The target is a DUF3775 domain-containing protein from Legionella, possibly a single domain of it, and the binder is an antibody Fv.

Target sequence: MFDLSELTINPTIVCNLIQRAKEFHAKEAVSIPEISPNTEYEYDWAQVLADHYDDLTYLEINNAIVSLRYDQQVDLLALMYLGREDFVDLENAREAAINNLPSNLTDYLLGHPFLSDYLEKGLAMFGQSCEEGFSQFE

Starting design: VH: EVQLLESGGGLVQPGGSLRLSCAASGFTFSKNSMSWVRQAPGKGLEWVSAISGIDGSTYYADSVKGRFTISRDNSKNTLYLQMNSLRAEDTAVYYCARAFISVFLGLALWGRGTLVTVSS VL: QSVLTQPPSVSAAPGQKVTISCSGSSSKPIVPDFSWYQQLPGTAPKLLIYDDKVRPSGIPDRFSGSKSGTSATLGITGLQTGDEADYYCGTDDFKHNRDVFGGGTKLTVL

Predicted structure:
Amino acid sequence: MFDLSELTINPTIVCNLIQRAKEFHAKEAVSIPEISPNTEYEYDWAQVLADHYDDLTYLEINNAIVSLRYDQQVDLLALMYLGREDFVDLENAREAAINNLPSNLTDYLLGHPFLSDYLEKGLAMFGQSCEEGFSQFE
Amino acid sequence: EVQLLESGGGLVQPGGSLRLSCAASGFTFSKNSMSWVRQAPGKGLEWVSAISGIDGSTYYADSVKGRFTISRDNSKNTLYLQMNSLRAEDTAVYYCARAFISVFLGLALWGRGTLVTVSS
Amino acid sequence: QSVLTQPPSVSAAPGQKVTISCSGSSSKPIVPDFSWYQQLPGTAPKLLIYDDKVRPSGIPDRFSGSKSGTSATLGITGLQTGDEADYYCGTDDFKHNRDVFGGGTKLTVL
Repeated sequence: MFDLSELTINPTIVCNLIQRAKEFHAKEAVSIPEISPNTEYEYDWAQVLADHYDDLTYLEINNAIVSLRYDQQVDLLALMYLGREDFVDLENAREAAINNLPSNLTDYLLGHPFLSDYLEKGLAMFGQSCEEGFSQFE
Repeated sequence: EVQLLESGGGLVQPGGSLRLSCAASGFTFSKNSMSWVRQAPGKGLEWVSAISGIDGSTYYADSVKGRFTISRDNSKNTLYLQMNSLRAEDTAVYYCARAFISVFLGLALWGRGTLVTVSS
Repeated sequence: QSVLTQPPSVSAAPGQKVTISCSGSSSKPIVPDFSWYQQLPGTAPKLLIYDDKVRPSGIPDRFSGSKSGTSATLGITGLQTGDEADYYCGTDDFKHNRDVFGGGTKLTVL
């Protein structure tokens, strides 16, 4: 269990991002047709994602992420790495996040359909849960 | 119904130029990230170039940087690859592909490819 | 920047299981996102797996992916003769703004 005081991003902000990411990916899942075995069908979710710049859920997520300080963006990415089990310790996850921080962090994160699961698992390593009946922005 | 169709391949001499086209249909082309990937005869896949549907940024493999230019014409739903100063090692089938979510997280839809042969 | 190494070929009988490895070289803190592509003879590649283990709609669950460090594995169970193809792993190099493919693995179903 990691020390929560070492995390630069507020868990309440992360929990809100988790909630918004669940909503974003739920829209994607509903828009993806059940694929028949022939090759005529395509992945309609690529069309849905291409239109995402006008999506209110996307805009809320992006506004929250671009408002973060650099160190908070690094820790957000590190939380994903920890929850995906790319690393077992915060310092290595943070170093990897610094070295790999993409120019569009929002699109990189949302490109992972299990992002919300990864962030929940990452927070759990700090003893944090989003299940307390409500989330609060700071 | 959704498809990508490459054209413009052919035989060209070393040092020559060629412009490949990729016609898109069945989806909103203007916001999609697109890539070119090539495959030399009997060889594996090699990423060539990409253009972001987000901000129009362009990216190139080191082997083609300075010689190839990716572009798009959204009014014609067409992706282009302008290839200049062609070399024998550019001989390949060239595929256009639509990115899955962002430019580099996977290529979900592929065209059938167009053959470029660079030979004397 | 990193080379992705795949075995040149693998084979197994119909109904069996096979795995195809994809090994990245690196001692640096790289966090790859792996994808897998199937290329049937004479056709264009088709996406099988992205985000290391996620199947796009329409890909049967007998295809699976996993990652350990900088290495990835494609698993195929219940092999069918129609699975005979070349398989490529891919990863993104976000730091250098490029995609990287492995050299490919020819699967023979005997």

Numbering runs sequentially along each chain, without an antibody scheme. Every structure and binding outcome here is computed, and none has been measured.

The starting Fv sits with VL D33, D51 and D52 forming salt bridges to R84 on a target helix. Nearby, VL V31 packs against target Y81, D86 and F87, while VL F94 and VH L105 rest on target Y108. VH also covers target W45, Q47 and L49, and VH K31 pairs with target D54. Each design below modifies, and is compared with, the best so far, called the incumbent.

## Design 1

What follows from L to K at position 105 of VH, with V to I at position 31 of VL?

Result: Computed binding goes down. In CDR-H3, K105 trades packing on target Y108 for a hydrogen bond to H112. VL I31 keeps target D86 and F87 but loses Y81, and VL P29 lets go of target N99 and N100. The new polar contact may not repay the lost packing.

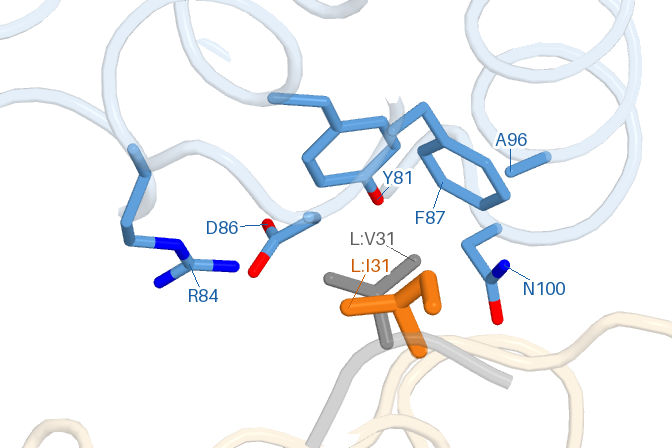
V to I at VL position 31 near target Y81, D86 and F87, with the old side chain gray, the new one orange and target residues blue. In every panel, a dashed line is a polar contact in that particular model; some don't hold up in repeat predictions, and the text doesn't count them.

## Design 2

How does the complex respond to I to T at position 101 of VH and I to F at position 30 of VL?

Result: Predicted binding is about the same. The smaller, more polar VH T101 leaves target L49 and only grazes Y53 and G111. VL F30, like the isoleucine, scarcely reaches target N100. Neither original side chain appears essential.

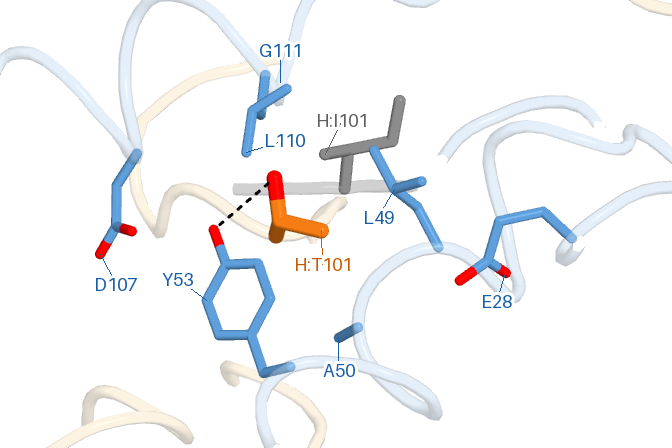
I to T at VH position 101, with target L49, Y53 and G111.

## Design 3

What happens in VL with I to R at position 30 and D to E at position 52?

Result: The pair is predicted to destabilize the complex severely, leaving no reliable pose. VL I30 only brushes target N100 in the incumbent, whereas VL D52 pairs with target R84. Either the added positive charge or the longer acid could be responsible.

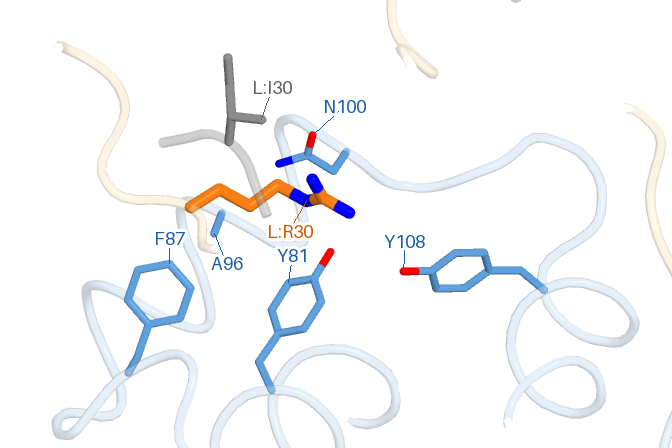
I to R at VL position 30, overlaid on the incumbent's pose near target F87, A96 and N100.

## Design 4

And if D to E at position 52 of VL comes with K to L at position 53?

Result: This design is predicted to bind far more weakly and cannot be placed with confidence. The replaced VL K53 has only marginal contact with target Y118. Suspicion falls on the recurring VL E52, whose extra methylene may fit poorly beside target R84, though it is never tested alone.

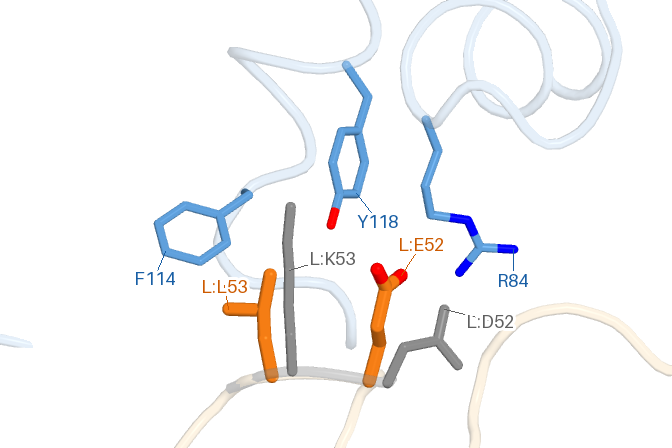
D to E at VL position 52 and K to L at 53, overlaid on the incumbent's pose with target R84, F114 and Y118.

## Design 5

What is the effect in VH of F to Y at position 100 and L to I at position 105?

Result: Computed binding holds roughly level. VH Y100 keeps an aromatic ring against target W45, while the beta-branched VH I105 hardly meets target Y108. The pose shifts, breaking the salt bridges from VH K31 to target D54 and VL D52 to target R84, so neither seems indispensable.

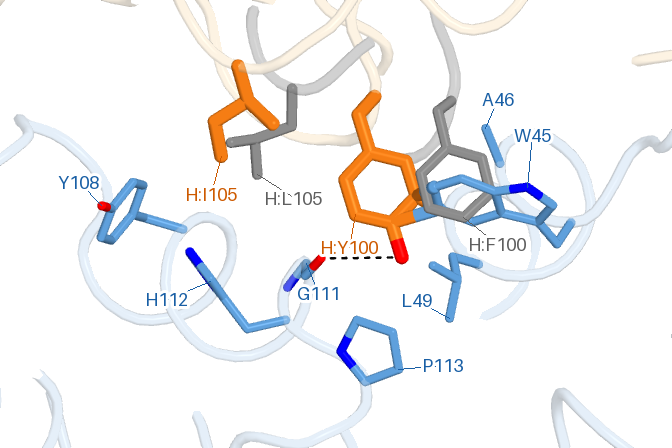
F to Y at VH position 100 and L to I at 105, with target W45 and Y108.

## Design 6

How does the Fv fare with K to F at position 31 of VH and D to I at position 33 of VL?

Result: The changes are expected to hurt badly, and no dependable pose emerges. Both remove a charge. VH K31 can no longer pair with target D54, and isoleucine cannot reproduce the salt bridge from VL D33 to target R84 or its hydrogen bonds to Y108 and H112. Either loss may contribute.

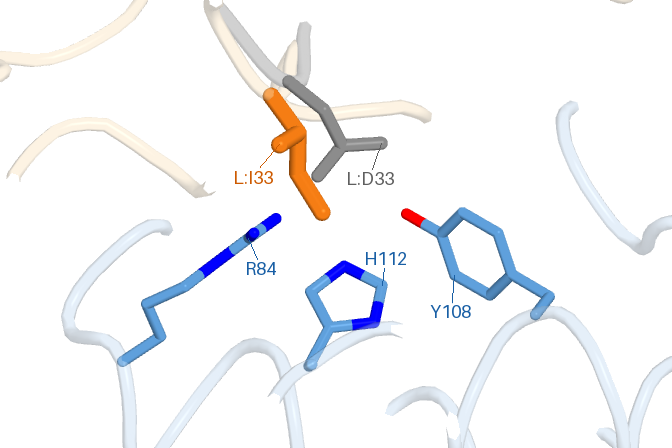
D to I at VL position 33, overlaid on the incumbent's pose with target R84, Y108 and H112.

## Design 7

What about K to R at position 31 of VH and F to W at position 94 of VL?

Result: The design is predicted to bind more weakly. VH R31 still pairs with target D54, and VL W94 still packs on target P102 and Y108. Elsewhere, VH R98 loses target A46 and VL P29 loses target N99. The extra bulk may disturb the fit, but the contacts offer no clear explanation.

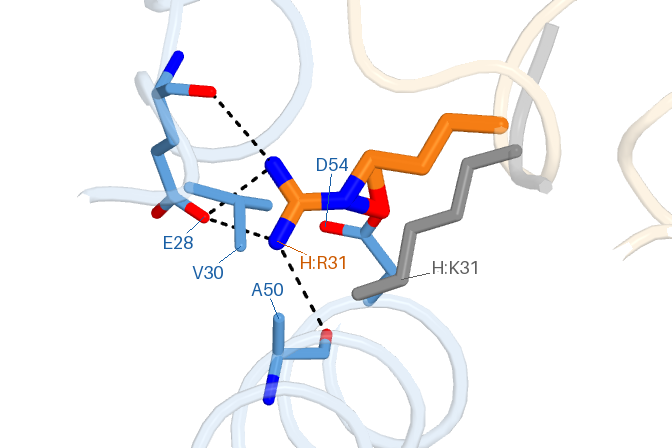
K to R at VH position 31, with the old binder overlaid on the new pose near target A50 and D54.

## Design 8

What comes of F to W at position 27 of VH and D to E at position 51 of VL?

Result: Together they are predicted to destabilize the complex. VH W27 stays on target Q47, and VL E51 retains its links to target R84, H112 and Y118. The pose moves, however, separating VH K31 from target D54 and VH I54 from target Y53. The larger side chains may keep their partners at their neighbors' expense.

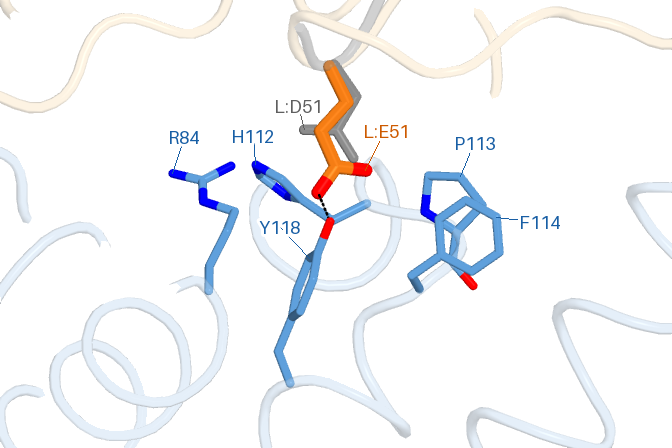
D to E at VL position 51, with target R84, H112 and Y118.

## Design 9

Suppose K to F at position 31 of VH is paired with V to W at position 31 of VL?

Result: Computed binding drops steeply, with no trustworthy pose. VH again loses the charge facing target D54. Tryptophan may also overfill the space that VL V31 occupies among target Y81, D86 and F87, consistent with the lost packing seen for isoleucine there.

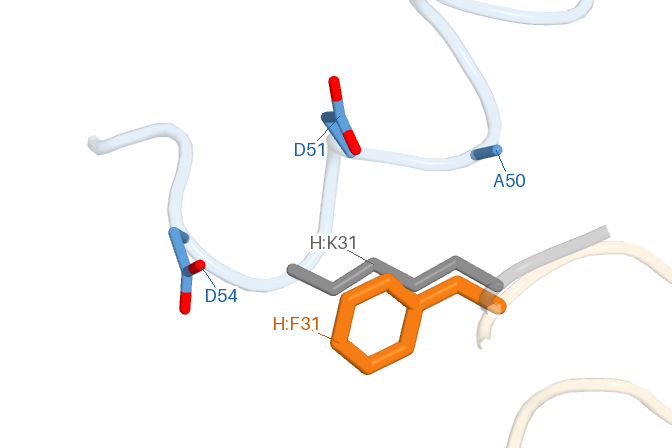
K to F at VH position 31, overlaid on the incumbent's pose with target A50, D51 and D54.

## Design 10

What do G to R at position 26 of VH and P to D at position 32 of VL bring?

Result: They are expected to hurt. VH R26 reaches target Y41, where glycine makes no lasting contact. VL D32 forms no salt bridge and loses even the proline's faint touch on target R84. In the shifted pose, VL P29 leaves target N99 and N100, perhaps because CDR-L1 is rearranged.

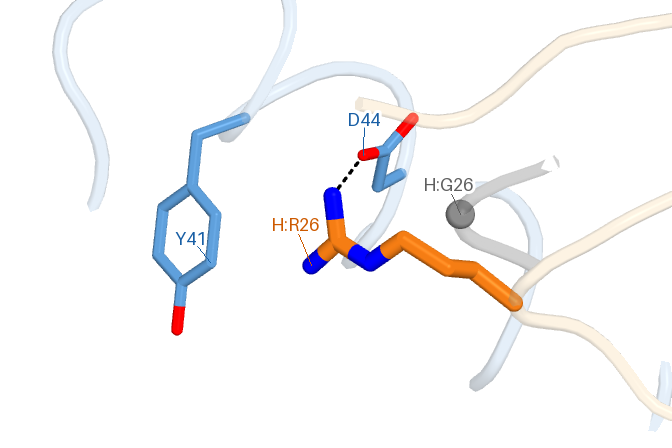
G to R at VH position 26, with target Y41 and D44.

## Design 11

What follows from I to R at position 54 of VH and P to F at position 32 of VL?

Result: This design is predicted to bind much more tightly and becomes the incumbent. In CDR-H2, I54 merely packs on target Y53 and D107. R54 forms a salt bridge with D107, and both packs on and hydrogen-bonds to target Y58, plausibly a better match for this polar patch. VL F32 still only skims target R84, but the pose shifts and VL K28 gains target N99. The credit cannot be divided between the changes.

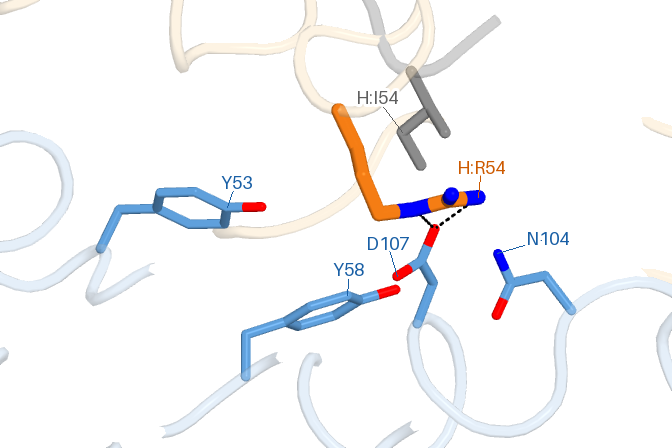
I to R at VH position 54, with target Y53, Y58 and D107.

## Design 12

What happens in VL with D to H at position 33 and D to E at position 51?

Result: Computed binding falls sharply, and the pose becomes uncertain. Both aspartates pair with target R84 in the incumbent, with VL D33 also hydrogen-bonding to target Y108 and VL D51 to target Y118. Since E51 keeps its contacts in design 8, losing the acid at 33 is the likelier cause, echoing design 6.

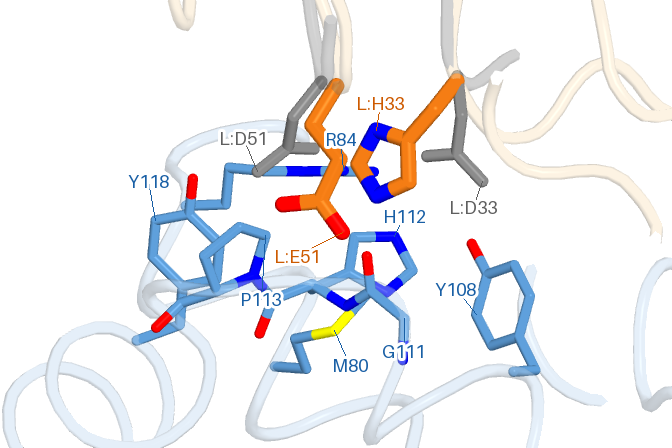
D to H at VL position 33 and D to E at 51, overlaid on the incumbent's pose with target R84, Y108 and Y118.

## Design 13

How does the complex take A to D at position 108 of VH and K to Q at position 95 of VL?

Result: The pair is predicted to destabilize it. VH A108 packs on target W45, whereas D108 sits near target D44, where like charges probably repel. VL Q95 loses the lysine's hydrogen bond to the backbone of target N99. The pose shifts, and a new salt bridge from VH R98 to target D44 apparently does not compensate.

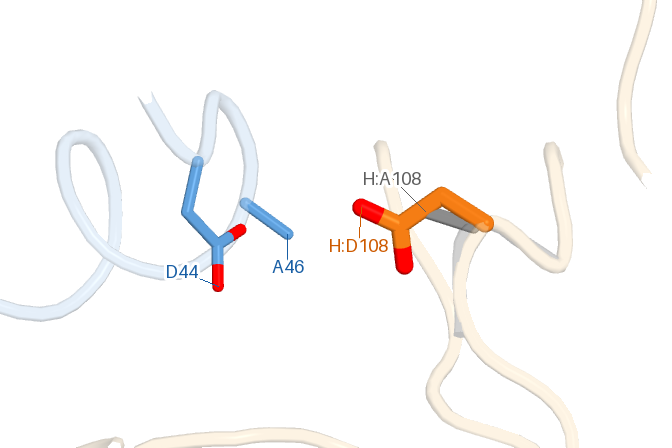
A to D at VH position 108, with the old binder overlaid on the new pose near target D44 and A46.

## Design 14

What is the effect in VL of I to G at position 30 and F to L at position 94?

Result: The changes are expected to help, and this design becomes the incumbent. VL G30 gives up packing on target N100. VL L94 takes up that contact and keeps target Y108, while releasing P102 and D107. As the pose shifts, VL P29 settles against target F87, N92 and A96. Less bulk may let the VL loops sit closer, though neither change is isolated.

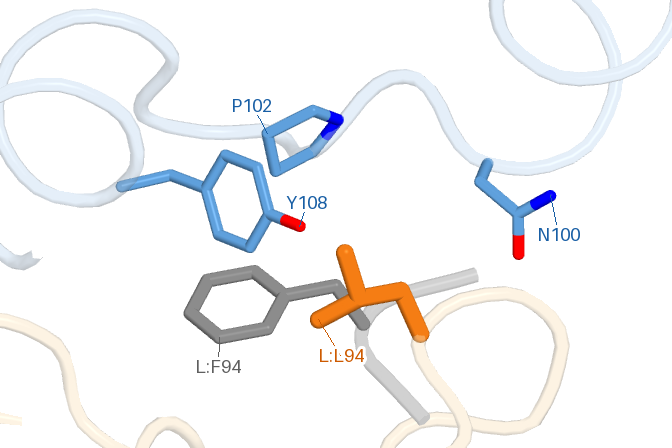
F to L at VL position 94, with the old binder overlaid on the new pose near target N100, P102 and Y108.

## Design 15

What comes of Y to N at position 59 of VH and F to Q at position 32 of VL?

Result: The design is predicted to bind far more weakly. VH N59 loses a slight touch on target S103, and VL Q32, like phenylalanine, only skims target R84. More tellingly, the pose moves and VL P29 leaves target F87, N92 and E95. Either aromatic ring may support the binding loops indirectly.

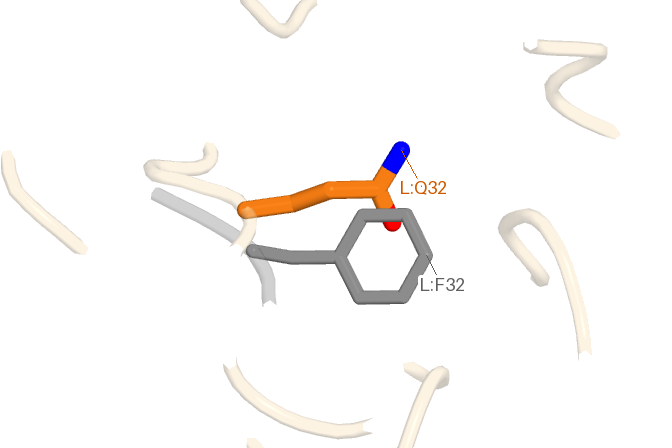
F to Q at VL position 32, with no target residue close enough to be drawn.

## What the predictions favor

The best overall is design 14, which carries VH R54 and VL G30, F32 and L94. It has a confidently modelled interface and is predicted to bind much more tightly than the start.

Final design: VH: EVQLLESGGGLVQPGGSLRLSCAASGFTFSKNSMSWVRQAPGKGLEWVSAISGRDGSTYYADSVKGRFTISRDNSKNTLYLQMNSLRAEDTAVYYCARAFISVFLGLALWGRGTLVTVSS VL: QSVLTQPPSVSAAPGQKVTISCSGSSSKPGVFDFSWYQQLPGTAPKLLIYDDKVRPSGIPDRFSGSKSGTSATLGITGLQTGDEADYYCGTDDLKHNRDVFGGGTKLTVL

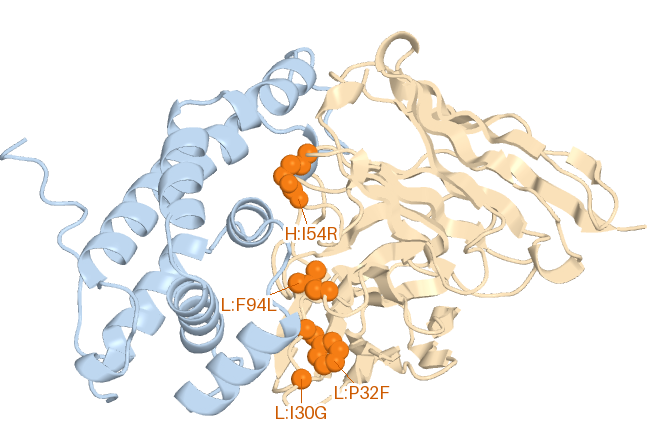
The final complex, with the target pale blue, the binder pale orange and side chains that differ from the start as orange spheres.

The predictions favor short acids at VL 33 and 51, facing target R84 and hydrogen-bonding to Y108, H112 and Y118. Around them, compact nonpolar side chains fit well: VL P29 and V31 against the target F87 patch, and VL L94 and VH L105 against target Y108. VL G30 and F32 accompany the gains, possibly by shaping CDR-L1.

In VH, the predictions favor K31 opposite target D54, and arginine at 54. That arginine ends up packed on target Y53 and N104, so its earlier salt bridge may not be the whole story.

Since every change comes paired, the cautions are inferences. The predictions argue against removing the acid at VL 33, lengthening those at VL 51 and 52, enlarging VL 31 or 94, making VL 32 polar, putting phenylalanine at VH 31, or placing an acid beside target D44.